Recognition of an alphaproteobacterial antitoxin by an antibody Fv

An arginine stands beside a leucine in a loop of this antitoxin from Alphaproteobacteria, offering an antibody a positive charge and a hydrophobic surface side by side. All structures and binding effects described here are computed predictions, not experimental findings.

Target: MALDPEEFVTLTDHGSMKLRAAVSRAMTLLPKERKRTTIVREGEPAILNFDQIKNLAAQWNERLVPID

Starting Fv: VH: EVQLVQSGAEVKKPGSSVKVSCKASGGTFSNYNVSWVRQAPGQGLEWMGVIIPSSGRTNYAQKFQGRVTITADESTSTAYMELSSLRSEDTAVYYCARLGKVEGYFDSWGQGTLVTVSS VL: NFMLTQPHSVSESPGKTVTISCTRSSGDSGNFLVQWYQQRPGSAPTTVIYEVELRPSGVPDRFSGSIDSSSNSASLTISGLKTEDEADYYCQSTDFLKKQMVFGGGTKLTVL

Folding the sequences together gives this model.
């Protein structure tokens, strides 16, 4: 499923931002925060849990490789 | 279970280049990044760079920018690290390692390749 | 990039507990997500802790990790020390803004 990195979403407890930014910020969260970490968005799926967020980060290569 | 098998030890003269290979045995690089890490004798671990094998995109450590080239060949499940303009301080064991795209750690390391730079 | 500082060596007796520290230099680097690697002489490193406190499959629970974000400090704790734990230990973290992996200088653990 292709999600729009530029759509505005809510990162739970961290506010509204673009999906790319929400994924990037979520990947820096401590393990203790991860149970409650979700991205809430318009459309399907409406809620991304932390495992889905990690998969997006991997798909977009957010960890160590520049995104172009 | 995936094993990373590296090419054999090399002896090089200053000013030359070395290219070390890293082959995934029993699997592929699909869904992984491949990183290179070196260790000079009696010294610590030093990150050199990373490649996404499927796209060929790379990111290099600032210290090695301009001297290191990391490549991958998905058809042979092999990654390569080339270091140019070798100096005696480049004498080290060079490791490849897989970084899982989902899990945030190196889940497999090659056995290491000793590169000795001497005149 | 930030730097990671570890003690050069630590020692402790079998059956006891040791803590190895890793201090991140000051800077605007965000949460201290740390990995810990064990390296026995002549061998490649292996991961004992990732993302602060998580253990890869097969790593015994006597290995634990923590951070203190107020001091930019991480700790690897090894309880019930065994002679096989004698190794070099490296902390590692990633500067996500600069996309750089950083290793600590390493700590030699001696089990006497």
């Amino acid at each position: 499923m292709a999600l729009d990195p530029e759509e505005f979403v809510t990162l739970t407890d961290h506010g509204s931002m673009k999906l790319r930014a929400a994924v990037s910020r979520a990947m820096t969260l401590l393990p203790k925060e991860r149970k409650r970490t979700t991205i809430v968005r318009e459309g399907e799926p409406a809620i991304l849990n932390f495992d889905q967020i990690k998969n997006l980060a991997a798909q977009w290569n957010e960890r160590l490789v520049p995104i172009d | 279970e995936v094993q990373l098998v590296q090419s054999g030890a090399e002896v090089k003269k200053p000013g030359s280049s070395v290219k070390v290979s890293c082959k995934a045995s029993g699997g592929t690089f699909s869904n992984y990044n491949v990183s290179w890490v070196r260790q000079a004798p009696g010294q610590g671990l030093e990150w050199m760079g990373v490649i996404i094998p499927s796209s060929g995109r790379t990111n290099y450590a600032q210290k090695f920018q301009g001297r290191v080239t990391i490549t991958a060949d998905e058809s042979t499940s092999t990654a390569y690290m080339e270091l140019s303009s070798l100096r005696s301080e480049d004498t080290a064991v060079y490791y490849c390692a897989r970084l899982g795209k989902v899990e945030g750690y190196f889940d497999s390391w090659g056995q290491g390749t000793l590169v000795t730079v001497s005149s | 990039n930030f730097m990671l500082t570890q003690p050069h060596s630590v020692s402790e007796s079998p059956g006891k507990t040791v803590t190895i520290s890793c201090t991140r230099s000051s800077g605007d680097s965000g949460n201290f997500l740390v990995q810990w690697y064990q390296q026995r002489p002549g061998s490649a490193p292996t991961t004992v802790i990732y993302e602060v406190e998580l253990r890869p499959s097969g790593v015994p629970d006597r290995f634990s990790g923590s951070i203190d974000s107020s001091s930019n400090s991480a700790s690897l704790t090894i309880s019930g020390l065994k002679t096989e734990d004698e190794a070099d230990y490296y902390c590692q973290s990633t500067d996500f803004l600069k996309k750089q992996m950083v290793f600590g200088g390493g700590t030699k653990l001696t089990v006497l």

Numbering is sequential along each chain, and residues without a heavy-chain or light-chain label belong to the target. Initially, light-chain Glu51 forms salt bridges with Arg63 and Arg34, both chains surround Leu64, and heavy-chain Glu103 pairs with Lys54. The light chain also covers Thr28, Leu30 and Pro31. Each variant is built on and compared with the working design, the best so far, and only improvements carry forward.

1. After mutation of heavy-chain valine 102 to alanine, predicted affinity stays about level. Valine grazes Lys54, Ala58 and Arg63, whereas alanine grazes only Arg63. The salt bridge from heavy-chain Glu103 to Lys54 also disappears, without evident cost. Valine stays.

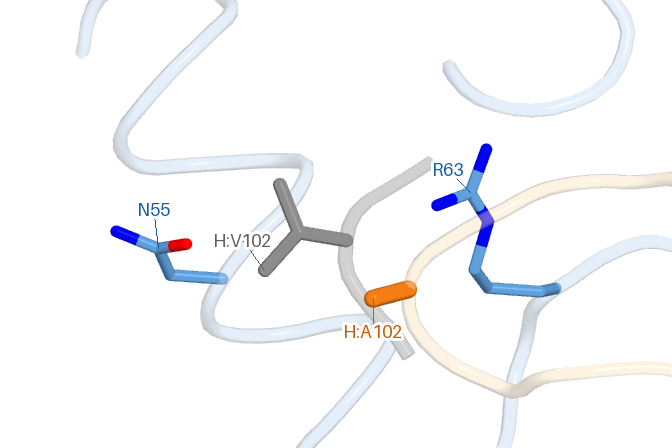
Heavy-chain valine 102 to alanine near Asn55 and Arg63, with the old side chain gray, the new orange and target residues blue. In every panel, a dashed line is a polar contact in that particular model; the text goes by what most predictions agree on, which may be fewer bonds.

2. With light-chain leucine 33 to phenylalanine and light-chain glutamate 51 to lysine, modelled binding appears diminished. The leucine lies against Thr28 and Leu30, and the glutamate pairs with Arg34 and Arg63, but the variant cannot be placed reliably. Crowding and charge repulsion are plausible causes that this pair cannot separate.

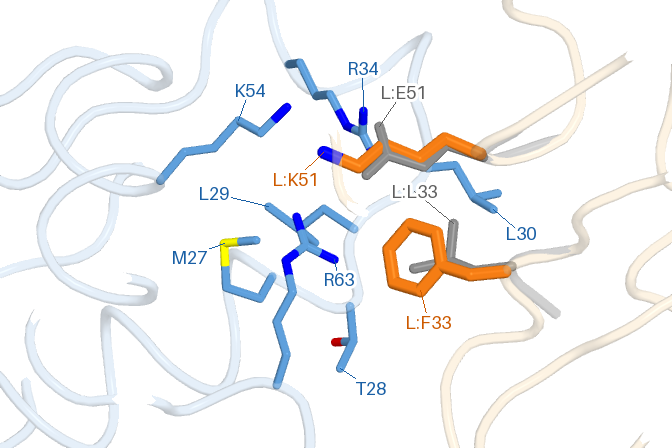
Light-chain leucine 33 to phenylalanine and glutamate 51 to lysine, overlaid on the earlier pose near Thr28, Leu30, Arg34 and Arg63.

3. Following mutation of heavy-chain threonine 58 to tyrosine, the Fv is predicted to bind more strongly. Threonine only brushes Val65, and tyrosine only brushes Ile67, so the benefit may be indirect: heavy-chain Val50 gains contact with Pro66, and light-chain Glu51 with Leu64. Tyrosine enters the working design.

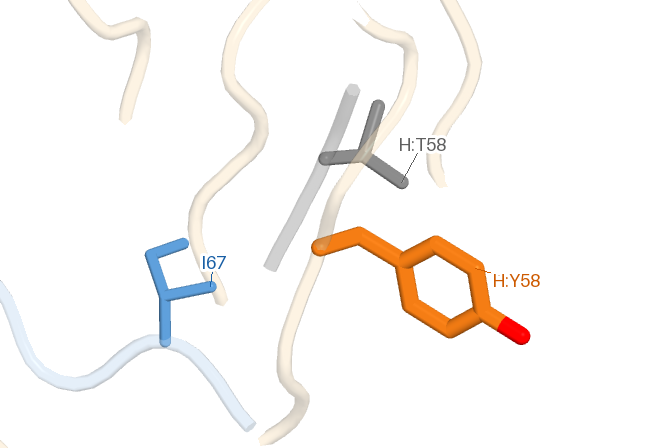
Heavy-chain threonine 58 to tyrosine beside Ile67.

4. The heavy-chain glutamate 103 to glutamine variant is expected to bind less avidly. A salt bridge with Lys54 dwindles to a glancing contact, although heavy-chain Leu99 now meets Val65. Because glutamine is similar in size but neutral, the missing charge probably explains the loss.

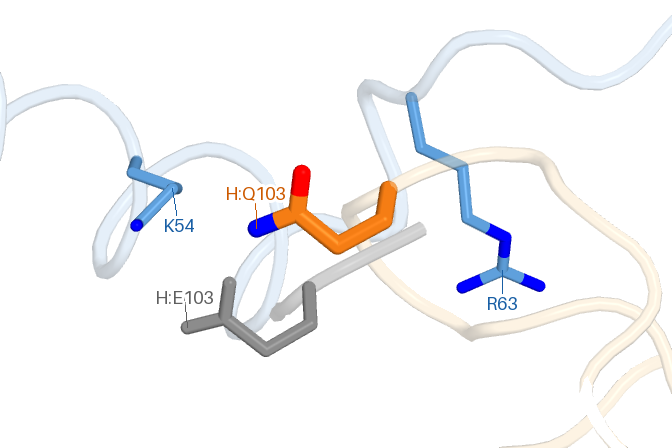
Heavy-chain glutamate 103 to glutamine near Lys54 and Arg63.

5. For light-chain lysine 99 to leucine, the computed consequence is a large loss of affinity. Lysine rests against Pro66, while leucine also reaches Leu64 and Val65. Heavy-chain contacts rearrange, with gains at Leu64 but the loss of Pro66 packing by heavy-chain Trp47 and heavy-chain Val50. Added local contact may thus disturb the wider fit.

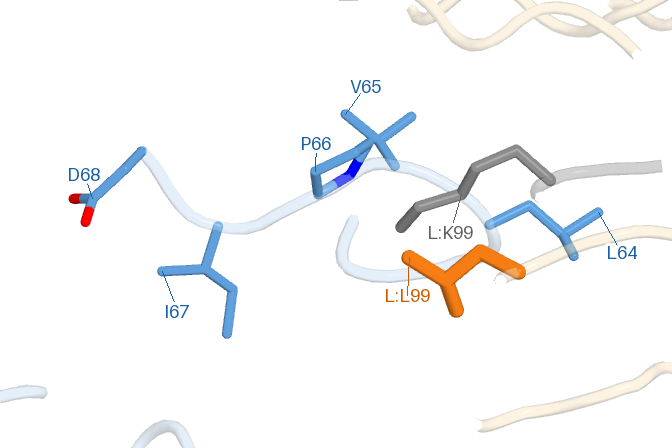
Light-chain lysine 99 to leucine along Leu64 through Asp68.

6. The heavy-chain valine 50 to methionine mutant looks like a step backward in the model. Valine fits against Pro66 and Ile67, whereas methionine merely skims Val65 and Ile67. Neighbouring contacts with Val65, Pro66 and Asp68 vanish, suggesting that the longer side chain displaces the target loop.

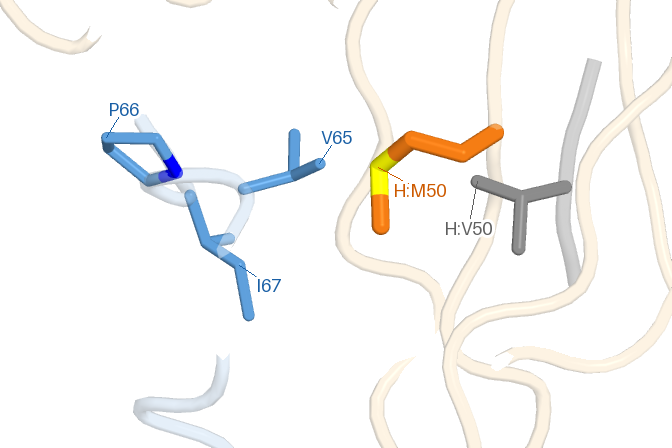
Heavy-chain valine 50 to methionine near Val65, Pro66 and Ile67.

7. After mutation of heavy-chain arginine 57 to tyrosine, predicted affinity falls sharply. Arginine lies along Ile67 and hydrogen-bonds to the Asp68 backbone. A rigid ring may be unable to reproduce that reach, though the variant has no dependable pose to show it.

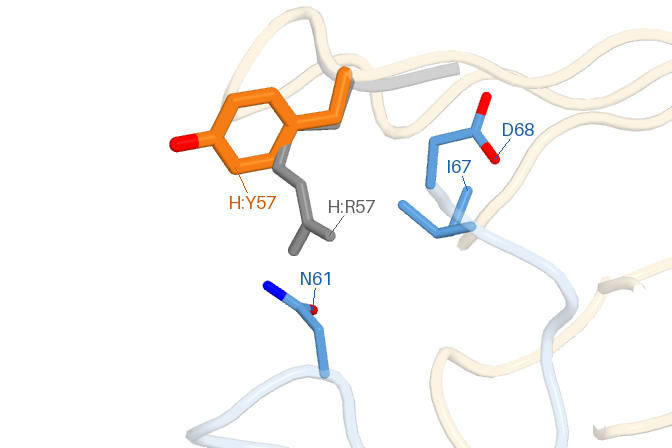
Heavy-chain arginine 57 to tyrosine, overlaid on the earlier pose near Asn61, Ile67 and Asp68.

8. With heavy-chain arginine 57 to threonine, computed binding appears diminished. Threonine contacts Val65 in place of Ile67 and forfeits the Asp68 hydrogen bond. Both replacements suggest that this position suits a long, flexible hydrogen-bond donor.

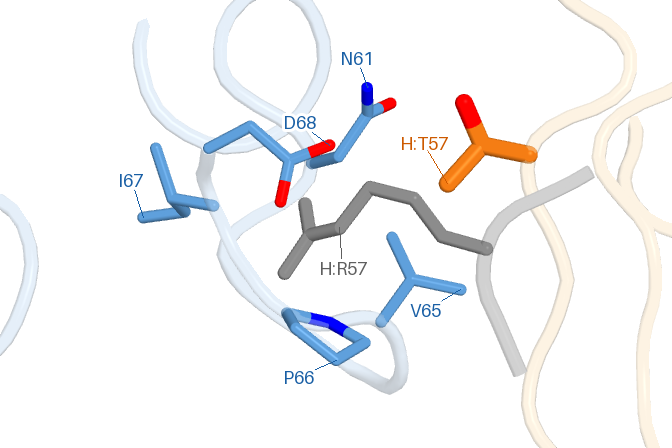
Heavy-chain arginine 57 to threonine near Val65, Ile67 and Asp68.

9. Following mutation of heavy-chain valine 102 to asparagine, the Fv is predicted to bind more weakly. Valine now packs against Lys54, which asparagine scarcely reaches, and the adjacent heavy-chain Glu103 loses its salt bridge. A polar amide is probably a poor partner for the lysine's hydrocarbon stem.

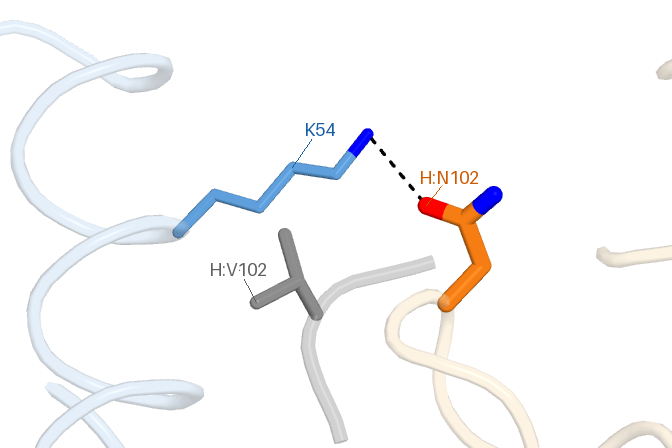
Heavy-chain valine 102 to asparagine beside Lys54, with the earlier binder overlaid on the new pose.

10. The heavy-chain isoleucine 52 to valine variant is expected to bind less tightly. Isoleucine spans Asn61 and Ile67, while valine retains only Ile67. The extra carbon appears to supply useful reach.

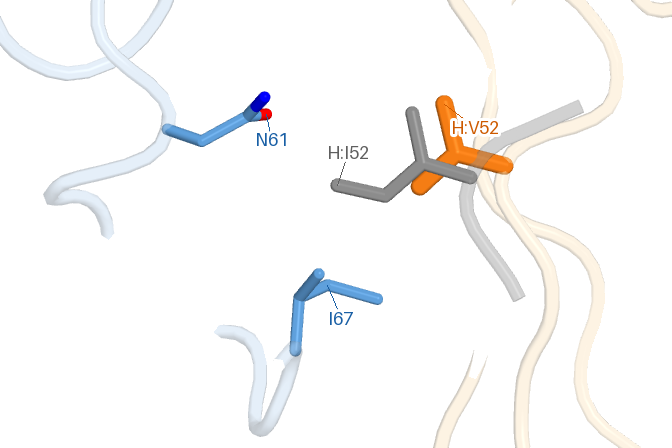
Heavy-chain isoleucine 52 to valine near Asn61 and Ile67.

11. For light-chain valine 52 to serine, the modelled result is a large loss of binding. Valine sits against the Pro31 ring, a nonpolar contact that small, polar serine would probably weaken. The variant's pose is too uncertain to confirm this.

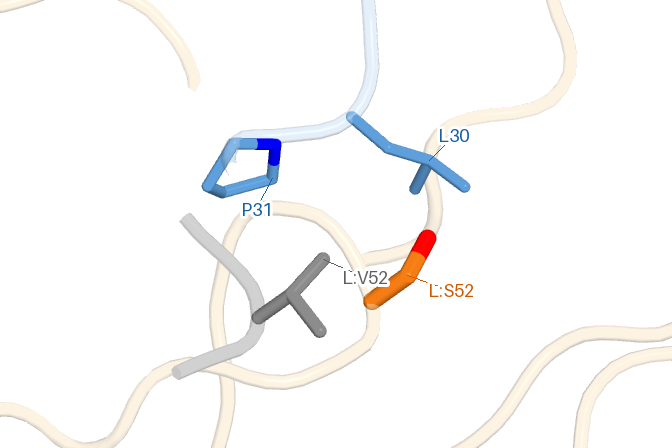
Light-chain valine 52 to serine near Leu30 and Pro31.

12. The light-chain lysine 99 to arginine mutant is a predicted setback. Arginine trades Pro66 for Leu64 and Val65, hydrogen-bonding to the latter's backbone. As with leucine, heavy-chain Asn33 loses Val65 and heavy-chain Val50 loses Pro66. Positive charge alone therefore seems insufficient, and lysine's slender shape may matter.

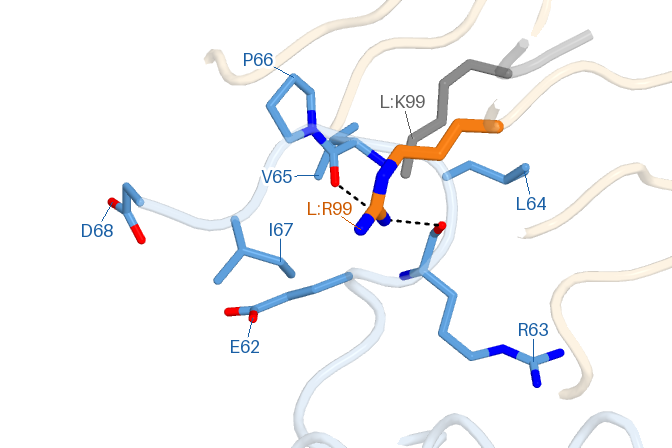
Light-chain lysine 99 to arginine along Glu62 through Asp68.

13. After mutation of heavy-chain glycine 104 to leucine and light-chain phenylalanine 96 to glutamate, predicted affinity rises. Leucine packs against Arg63 and Leu64, where glycine hardly reaches Arg63. Glutamate exchanges phenylalanine's contacts with Leu64 and Val65 for Thr28 packing and an Arg63 salt bridge. The pose shifts, pairing heavy-chain Arg57 with Asp68 and heavy-chain Asn33 with Asn61. Complementing both the stem and charge of Arg63 plausibly helps, though neither mutation is isolated. Both carry forward.

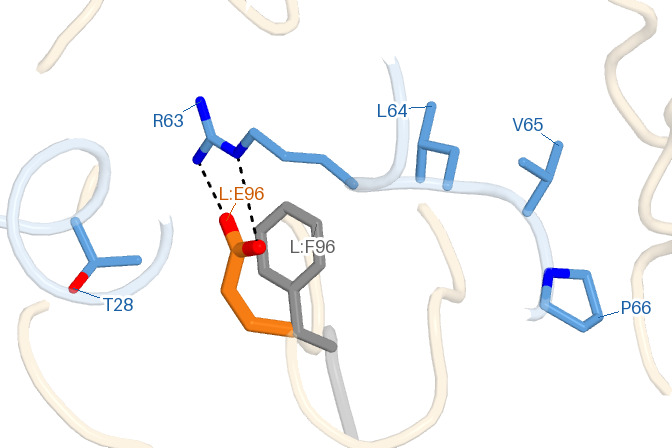
Light-chain phenylalanine 96 to glutamate near Thr28, Arg63, Leu64 and Val65.

14. With heavy-chain asparagine 59 to serine and light-chain asparagine 31 to threonine, modelled binding appears reduced. Serine keeps the hydrogen bond to the Leu64 backbone but loses Val65 and Pro66. Threonine keeps Leu30 packing but loses the bond to the Thr28 backbone. Either loss could be responsible.

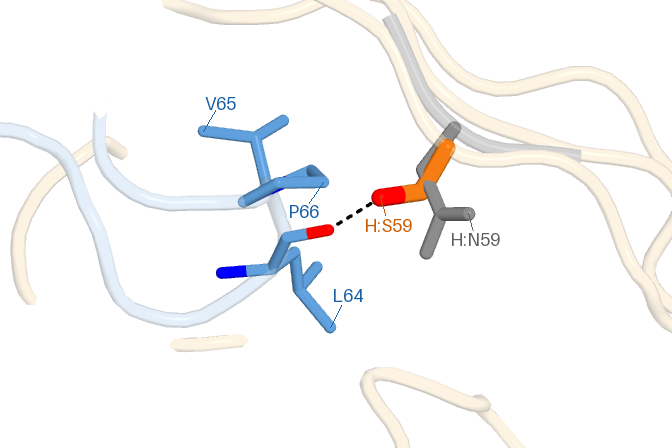
Heavy-chain asparagine 59 to serine near Leu64, Val65 and Pro66.

15. Following mutation of heavy-chain leucine 104 to histidine and light-chain glutamate 51 to tryptophan, the Fv is predicted to bind far more weakly. Histidine keeps Leu64 but exchanges Arg63 for Met27. Tryptophan contacts Met27, Arg34, Phe50 and Lys54 at the expense of the Arg34 salt bridge. The pose shifts, and heavy-chain Asn59 loses its bond to Leu64. Added bulk and lost charge may both contribute.

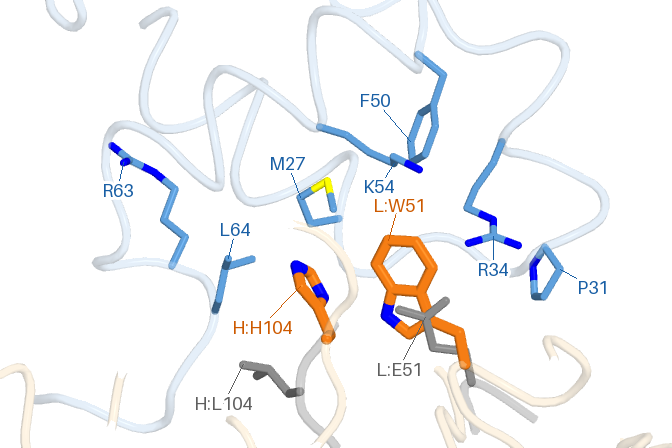
Light-chain glutamate 51 to tryptophan and heavy-chain leucine 104 to histidine near Met27, Arg34, Arg63 and Leu64.

16. The heavy-chain leucine 104 to aspartate variant is expected to bind much less avidly. Aspartate forms a salt bridge with Arg63 but gives up Leu64, and the backbone of heavy-chain Val102 loses its hydrogen bond to Arg63. With light-chain Glu96 already offering a countercharge, hydrophobic packing seems more valuable here than another acid.

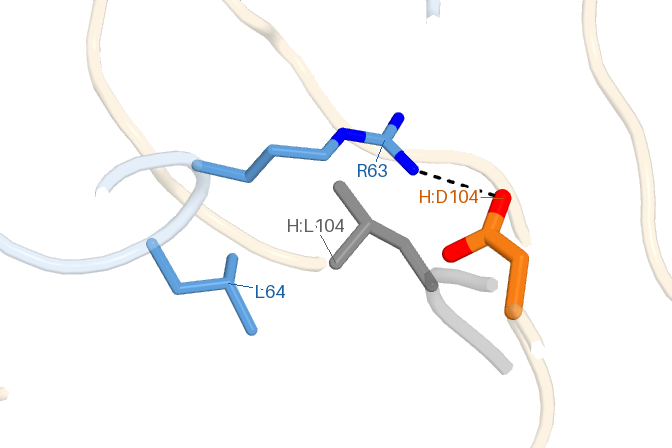
Heavy-chain leucine 104 to aspartate beside Arg63 and Leu64.

17. For heavy-chain valine 102 to alanine, the computed consequence is now a gain in affinity. Alanine preserves the Lys54 and Ala58 contacts and the backbone's bond to Arg63, and adds Ala57, although heavy-chain Arg57 loses its Asp68 salt bridge. The same mutation is neutral in variant 1, so the shifted pose may let a smaller side chain settle against the helix. Alanine is retained.

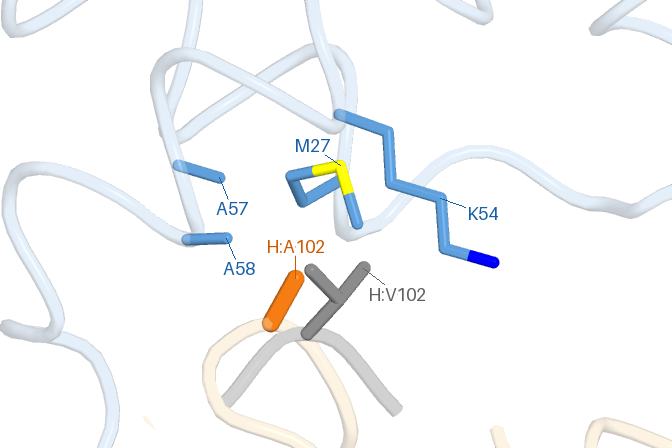
Heavy-chain valine 102 to alanine near Met27, Lys54, Ala57 and Ala58.

Variant 17 is the best overall, with predicted binding far stronger than that of the starting Fv. It combines heavy-chain Tyr58, heavy-chain Ala102, heavy-chain Leu104 and light-chain Glu96.

Final Fv: VH: EVQLVQSGAEVKKPGSSVKVSCKASGGTFSNYNVSWVRQAPGQGLEWMGVIIPSSGRYNYAQKFQGRVTITADESTSTAYMELSSLRSEDTAVYYCARLGKAELYFDSWGQGTLVTVSS VL: NFMLTQPHSVSESPGKTVTISCTRSSGDSGNFLVQWYQQRPGSAPTTVIYEVELRPSGVPDRFSGSIDSSSNSASLTISGLKTEDEADYYCQSTDELKKQMVFGGGTKLTVL

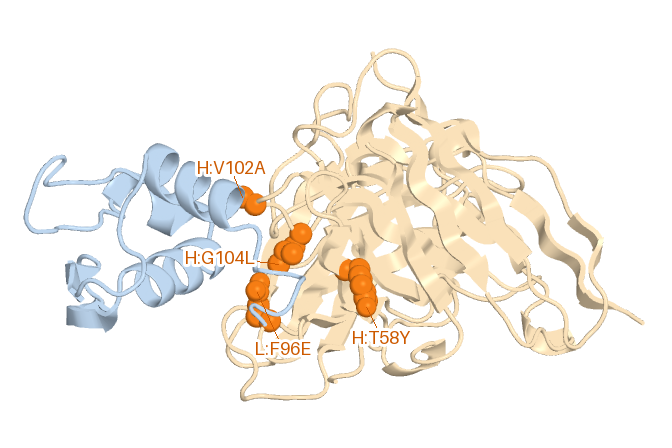
The final complex, with the target pale blue, the binder pale orange and side chains that differ from the start as orange spheres.

The predictions favor a binder that meets Arg63 and Leu64 with both charge and hydrophobic packing, here an acid at light-chain 96 together with leucine at heavy-chain 104. They favor acids at heavy-chain 103 for Lys54 and, less certainly, light-chain 51 for Arg34. In the final pose, a small nonpolar residue at heavy-chain 102 suits the helix.

Along Asn61 through Ile67, the preferred heavy-chain residues are compact valine at 50, isoleucine at 52, long arginine at 57, tyrosine at 58 and probably asparagine at 59, joined by light-chain Lys99. Around Thr28 through Pro31, light-chain 52 favors valine over serine, while support for light-chain Asn31 and light-chain Leu33 rests on contacts and paired mutations.

The predictions argue against enlarging heavy-chain 50, shortening side chains that reach the loop, neutralizing the partner of Lys54, and putting polar groups where aliphatic ones pack. An added contact or salt bridge seems to help only when the surrounding interface accommodates it.